Side-chain swaps in a nanobody designed against a TipAS domain protein

The target was a TipAS antibiotic-recognition domain-containing protein from Gemmatimonadota, with the sequence: MSRQRTRGPAAPATPSAFDQARDELFQHVISCGVIGSEPEHQQEWFDETMKYFAERYHELGSRQLAELRVLGERFAAPTKRPEPATA

The starting binder was a nanobody (VHH) of 116 residues: QVQLQESGGGLVQAGGSLRLSCVASGRVSSNLPSVWFRQAPGKERKFVAAILPSIINYAESVKGRFTISRDNAKNTVHLQMNSLKPEDTAVYYCHSFDISRAEEYWGKGTQVTVSS

Co-folded model of the target and the binder:
Amino acid sequence: MSRQRTRGPAAPATPSAFDQARDELFQHVISCGVIGSEPEHQQEWFDETMKYFAERYHELGSRQLAELRVLGERFAAPTKRPEPATA
Amino acid sequence: QVQLQESGGGLVQAGGSLRLSCVASGRVSSNLPSVWFRQAPGKERKFVAAILPSIINYAESVKGRFTISRDNAKNTVHLQMNSLKPEDTAVYYCHSFDISRAEEYWGKGTQVTVSS
Repeated sequence: MSRQRTRGPAAPATPSAFDQARDELFQHVISCGVIGSEPEHQQEWFDETMKYFAERYHELGSRQLAELRVLGERFAAPTKRPEPATA
Repeated sequence: QVQLQESGGGLVQAGGSLRLSCVASGRVSSNLPSVWFRQAPGKERKFVAAILPSIINYAESVKGRFTISRDNAKNTVHLQMNSLKPEDTAVYYCHSFDISRAEEYWGKGTQVTVSS
């Protein structure tokens, strides 16, 4: 009788803490309805949300958290289609 | 380079349905965060629906009528639009964000016109 109680096969390579935080942040941006909201609301939302992410992802340094915020803000308020910058 | 191309727009009577597709071509990562926006004449671009691997969200004005979905094998995002209203008239744009490359992609838009 085989006692096969493995926790399953080895999982695929795990994303870095930055990658996990980025994916989670984008999920929050979508679920909290931030995309396309008023700029002041977005700023307040990101101010509070980045505090939460700093605590949750304590391995991230301040530069990584700042980069993460920039990515989230771009996603939440994408610029118009770049007509003059299409070149 | 990644290009997005929308299709499926057109003229439809109120109460009708349309299905939009957004096909990504080029060197694109799978499961990119993808968003549909729409812009009515003279108005700002508005959020319609977004899809990530584990989450979907809709603007309140389309909830229950529109469904976003993804076909990763074809790098295509769909927007099924049911019970269309004249206020849904707009150009619909598809947007994807490649987070690992810090690049945004936009389609050229597809016109949806809903007549009463």

The site had a hydrophobic centre formed by target Phe26, Ile30, Leu71 and Phe75 in helices and Ile35 and Pro78 in loops. Target Arg22, Asp23, Gln27, Ser31 and Arg74 supplied polar and charged groups. Residues are numbered sequentially along each chain, without an antibody numbering scheme.

All structures and outcomes described here are computed predictions, plausible but untested by experiment. Each mutant carried one swap in the nanobody and was compared with the baseline, the best design up to that point.

1. Swapping Ala102 to Gly in CDR3 was predicted to impair binding. The alanine backbone had hydrogen-bonded to target Arg74, and the mutant could not be placed reliably on the target. Glycine retains the backbone groups for that bond, so added flexibility may have been the difficulty in this baseline.

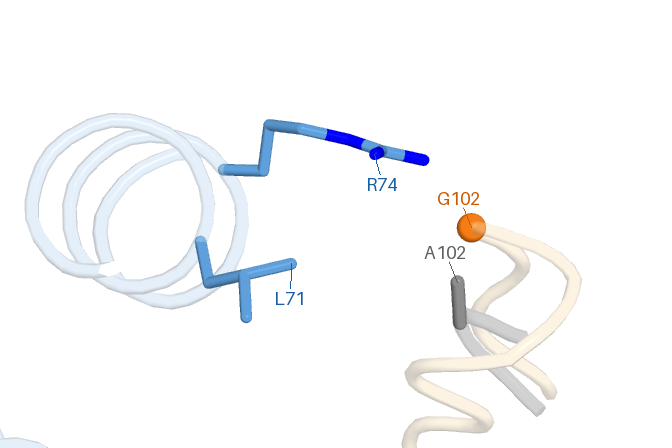
Ala102 to Gly near target Leu71 and Arg74, with the old side chain in gray, the new in orange and target residues in blue. Dashes in these pictures mark polar contacts in a single prediction; the discussion ignores those that don't recur across predictions.

2. With Val35 to Trp in CDR1, the modelled interface deteriorated. Valine had rested against target Phe75, whereas the mutant had no dependable binding orientation. The much larger indole ring probably did not fit the same space.

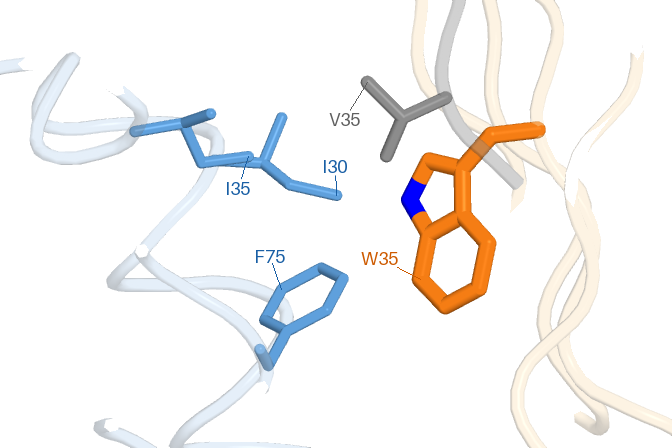
Val35 to Trp among target Ile30, Ile35 and Phe75.

3. Ala102 to Met in CDR3 impaired predicted binding. Alanine had engaged target Arg74 through its backbone, so a long side chain may have added bulk without a useful partner. The mutant's placement was too uncertain to confirm this.

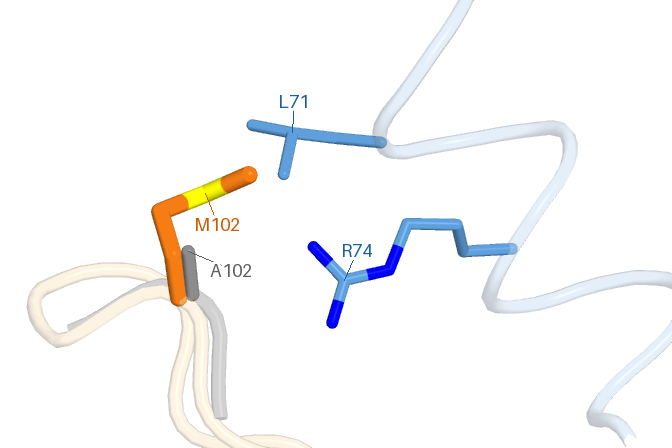
Ala102 to Met, laid onto the earlier design's pose, near target Leu71 and Arg74.

4. His95 to Val in CDR3 gave a poorer modelled interface. Histidine had lain against target Pro78, and no trustworthy complex emerged without it. A short, branched side chain may have been unable to reach the proline ring.

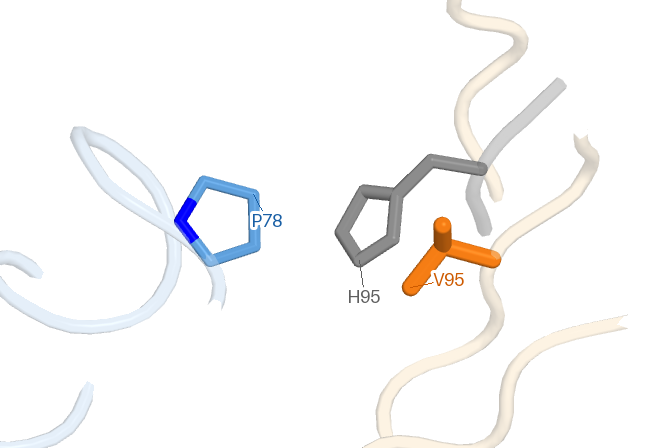
His95 to Val beside target Pro78.

5. Changing Phe97 to Leu in CDR3 was predicted to weaken binding. The phenyl ring had contacted target Phe26, Leu71, Arg74 and Phe75. Leucine presumably covered less of this patch, although the mutant's position on the target was unresolved.

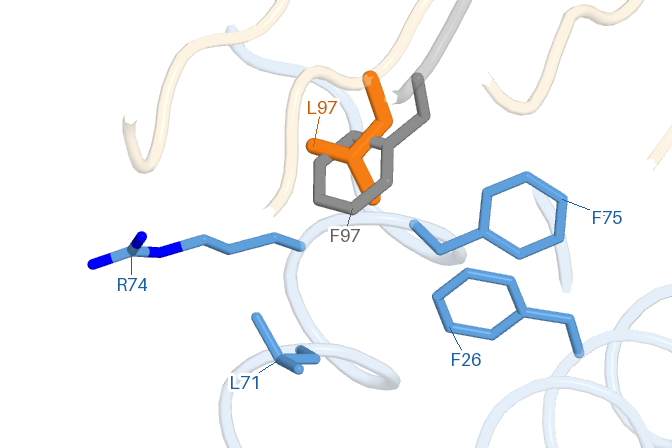
Phe97 to Leu among target Phe26, Leu71, Arg74 and Phe75.

6. After His95 to Asn in CDR3, the modelled interface deteriorated, again leaving no reliable arrangement. Neither polar asparagine nor nonpolar valine replaced histidine, which suggested that the size and flat face of its ring suited target Pro78.

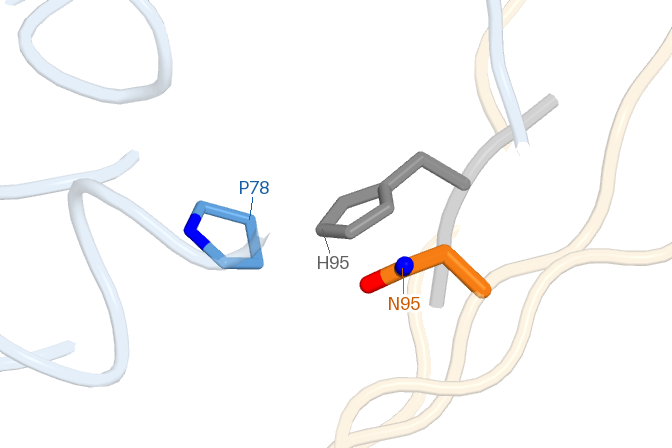
His95 to Asn beside target Pro78.

7. Ile99 to Tyr in CDR3 was predicted to improve binding, and the mutant became the baseline. Both side chains lay against target Arg22 and Phe26. With the partners unchanged, the gain may have come from a better fit, since an aromatic ring can offer a broad face to both arginine and phenylalanine.

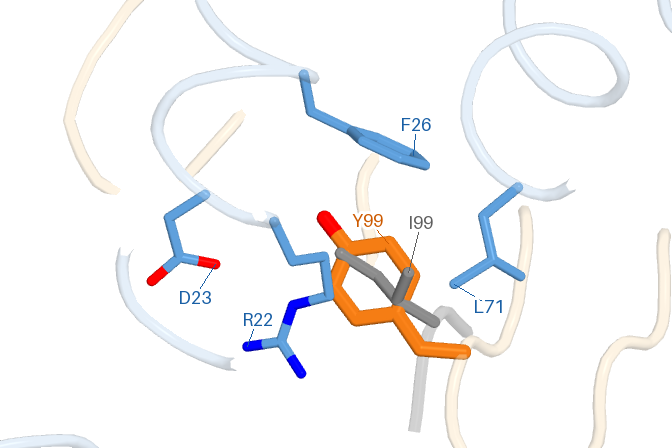
Ile99 to Tyr with target Arg22, Asp23, Phe26 and Leu71.

8. With Ile55 to Val in CDR2, the modelled interface improved, and the swap was kept. Valine, smaller by one carbon, touched target Gln27, Ile30 and Ser31, just as isoleucine had in the baseline. The contacts did not explain the gain.

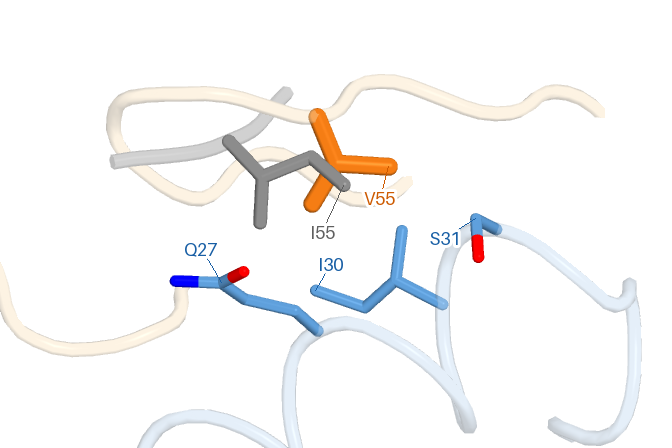
Ile55 to Val with target Gln27, Ile30 and Ser31.

9. Pro53 to Arg in CDR2 improved predicted binding greatly and was carried forward. Proline had made no lasting contact with the target, whereas arginine formed a salt bridge with target Asp23. Reaching this part of the helix probably helped, and freeing the loop from proline's backbone constraint may also have contributed.

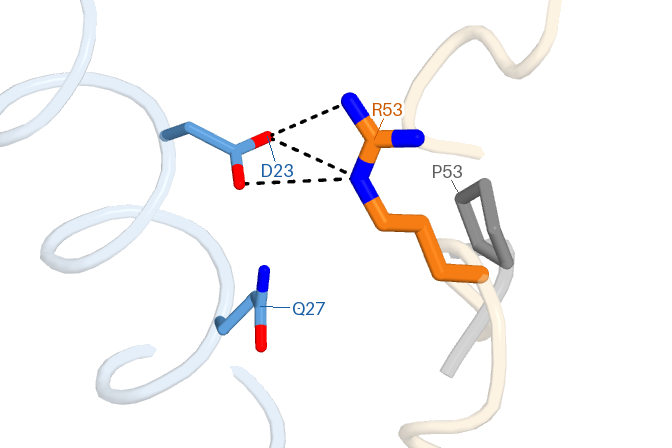
Pro53 to Arg with target Asp23 and Gln27.

10. Phe97 to Leu, repeated in CDR3 of the new baseline, was predicted to impair binding. Leucine stayed against target Phe26 and Phe75 but lost target Leu71 and Arg74. Binder Glu104 gained contact with target Pro78 and hydrogen bonds to target Thr79, which apparently did not make up for the reduced packing.

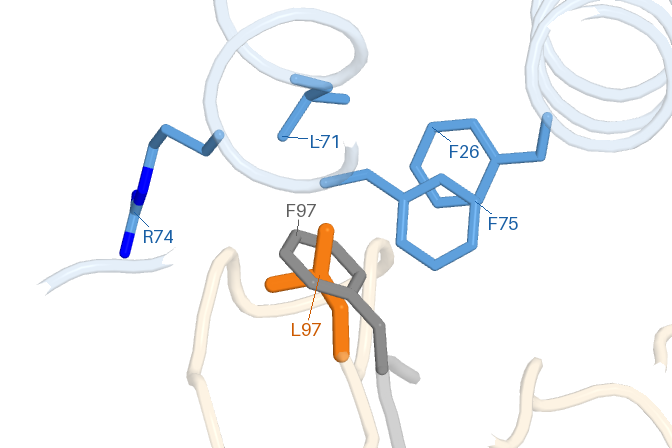
Phe97 to Leu with target Phe26, Leu71, Arg74 and Phe75.

11. Ser100 to Lys in CDR3 left predicted binding about the same, and the baseline stood. Both residues only grazed target Arg22, so the added length and positive charge found no evident use.

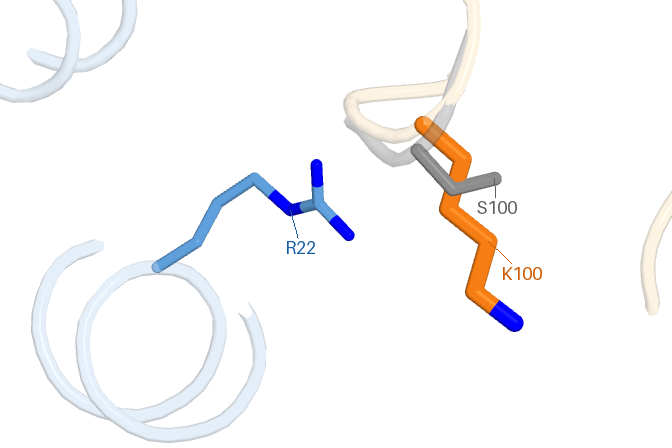
Ser100 to Lys near target Arg22.

12. When Pro33 was swapped to Val in CDR1, the modelled interface deteriorated. Valine still met target Phe26 and Phe75, but nearby binder Val35 lost the contact it made with target Ile35 in the baseline. Proline may have held the loop in a shape that positioned its neighbours.

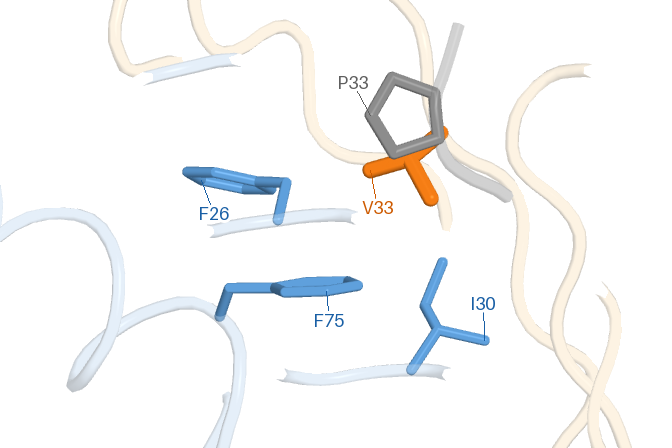
Pro33 to Val with target Phe26, Ile30 and Phe75.

13. Val55 to Asn in CDR2 made little difference to the modelled interface and was not kept. Asparagine remained against target Gln27 and Ile30, gave up target Ser31 and hydrogen-bonded to the backbone of target Gln27. The new bond may have offset the lost packing.

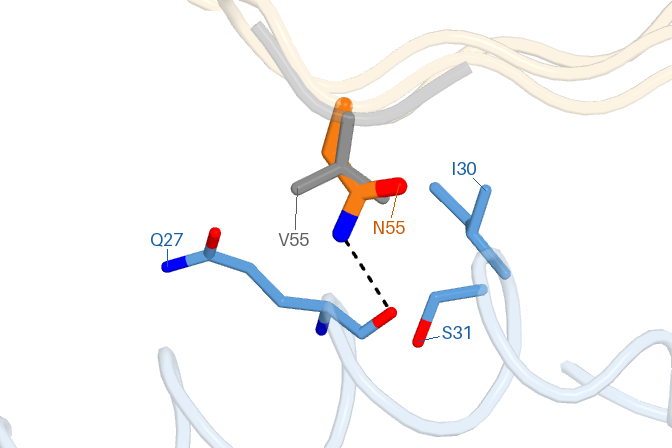
Val55 to Asn with target Gln27, Ile30 and Ser31.

14. Phe97 to Arg in CDR3 was predicted to impair binding severely. Arginine touched target Phe26, Arg74 and Phe75 but not Leu71. Binder Ala102 lost its backbone hydrogen bond to target Arg74, binder Glu104 lost its salt bridge to the same residue, and binder Tyr99 lost its packing against target Asp23. A positive charge in a hydrophobic patch, next to another arginine, probably disturbed the surrounding loop.

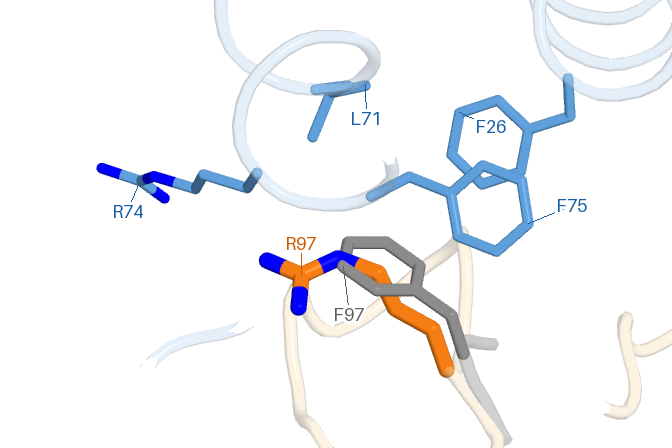
Phe97 to Arg among target Phe26, Leu71, Arg74 and Phe75.

15. Ala102 to Gly, retried in CDR3, had no appreciable effect on predicted binding, and alanine stayed. This time the backbone hydrogen bond to target Arg74 persisted. The contrast with the first mutant suggested that an interface better supported elsewhere could tolerate a more flexible loop.

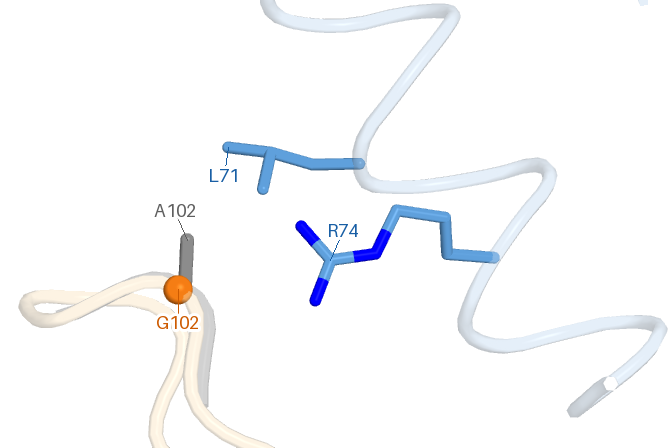
Ala102 to Gly near target Leu71 and Arg74.

16. With Arg53 to Tyr in CDR2, the modelled interface held steady, and the baseline retained arginine. Tyrosine exchanged the salt bridge with target Asp23 for packing against target Asp23 and Gln27. Charge therefore seemed dispensable here, since a large neutral side chain served about as well.

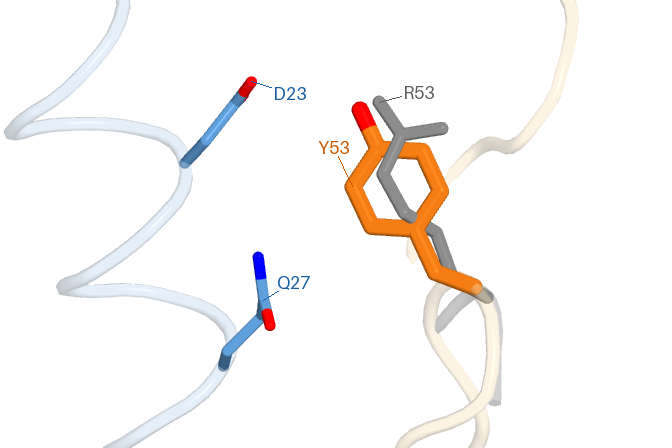
Arg53 to Tyr with target Asp23 and Gln27.

17. Ile56 to Leu in CDR2 left predicted binding essentially unchanged and was not adopted. Either isomer merely brushed target Ile30, so the branching of the side chain probably mattered little.

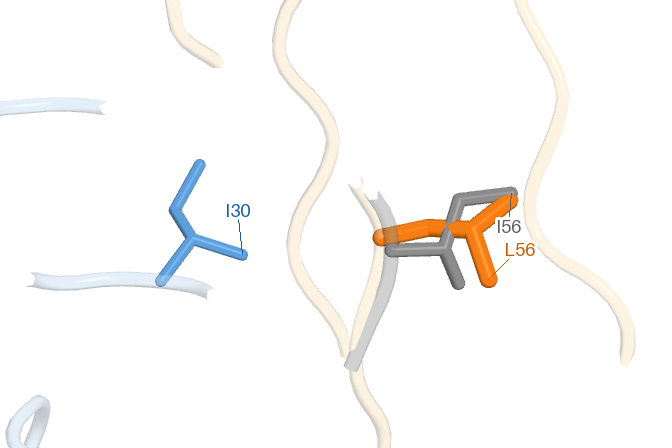
Ile56 to Leu near target Ile30.

18. Swapping Ile56 to Ser in CDR2 was neutral for the modelled interface, and isoleucine remained. Small, polar serine made the same marginal contact with target Ile30, suggesting that the interface did not rely on hydrophobic bulk here.

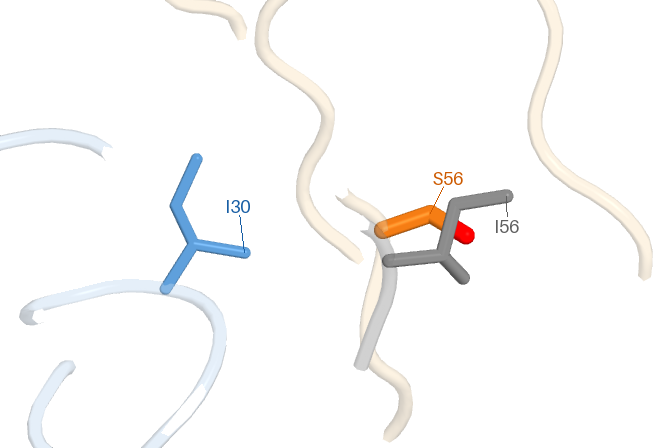
Ile56 to Ser near target Ile30.

19. After Val28 to Thr in CDR1, predicted binding was much as before, and the baseline stood. Neither of these similarly shaped residues made a persistent contact with the target.

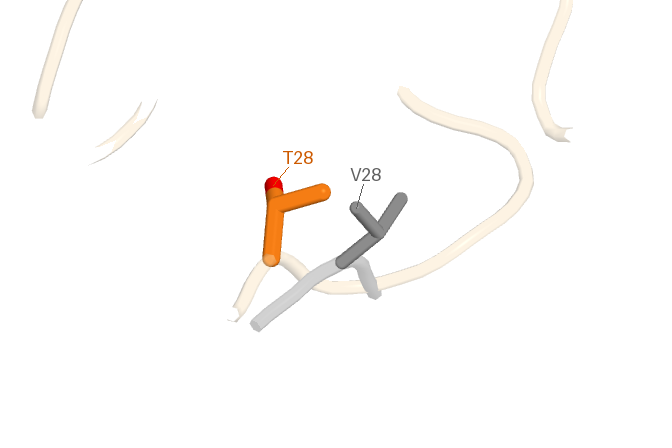
Val28 to Thr, with no target residue close enough to be drawn.

The best design combined Ile99 to Tyr, Ile55 to Val and Pro53 to Arg. Its interface was modelled with confidence, and it was predicted to bind far better than the starting nanobody. Its sequence was: QVQLQESGGGLVQAGGSLRLSCVASGRVSSNLPSVWFRQAPGKERKFVAAILRSVINYAESVKGRFTISRDNAKNTVHLQMNSLKPEDTAVYYCHSFDYSRAEEYWGKGTQVTVSS

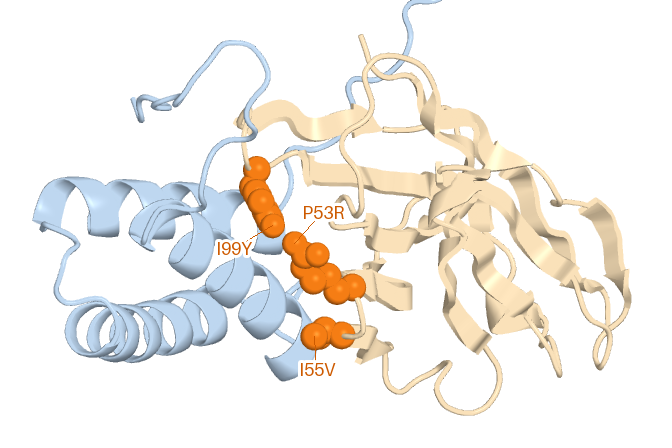
The final complex, with the target in pale blue, the binder in pale orange and the side chains that differ from the start as orange spheres.

The predictions favored a binder that covered the target's hydrophobic centre with well-fitted rings and compact nonpolar side chains. Binder Phe97 spanned target Phe26, Leu71, Arg74 and Phe75, supported by binder Pro33 and Val35, while binder His95 met target Pro78. The nanobody's framework residues Phe37, Phe47 and Trp106 covered the target's loops, and its Glu104 paired with target Arg74, although none of these four was varied.

Around that centre, the predictions favored a large side chain, Arg or Tyr, at binder position 53 to reach target Asp23, and a compact Val or Asn at binder position 55. Tyrosine suited binder position 99, where in the final complex it lay against target Arg22, Asp23 and Phe26 and hydrogen-bonded to the aspartate. Binder positions 28, 56 and 100 were indifferent to the swaps tried.

The binder changes to avoid, according to the model, were leucine and especially arginine at position 97, loss of the ring at 33 or 95, and added bulk at 35 or 102. The swaps at 35 and 95, and methionine at 102, were tried only in the starting design, and glycine at 102 showed that a predicted penalty could depend on the rest of the interface.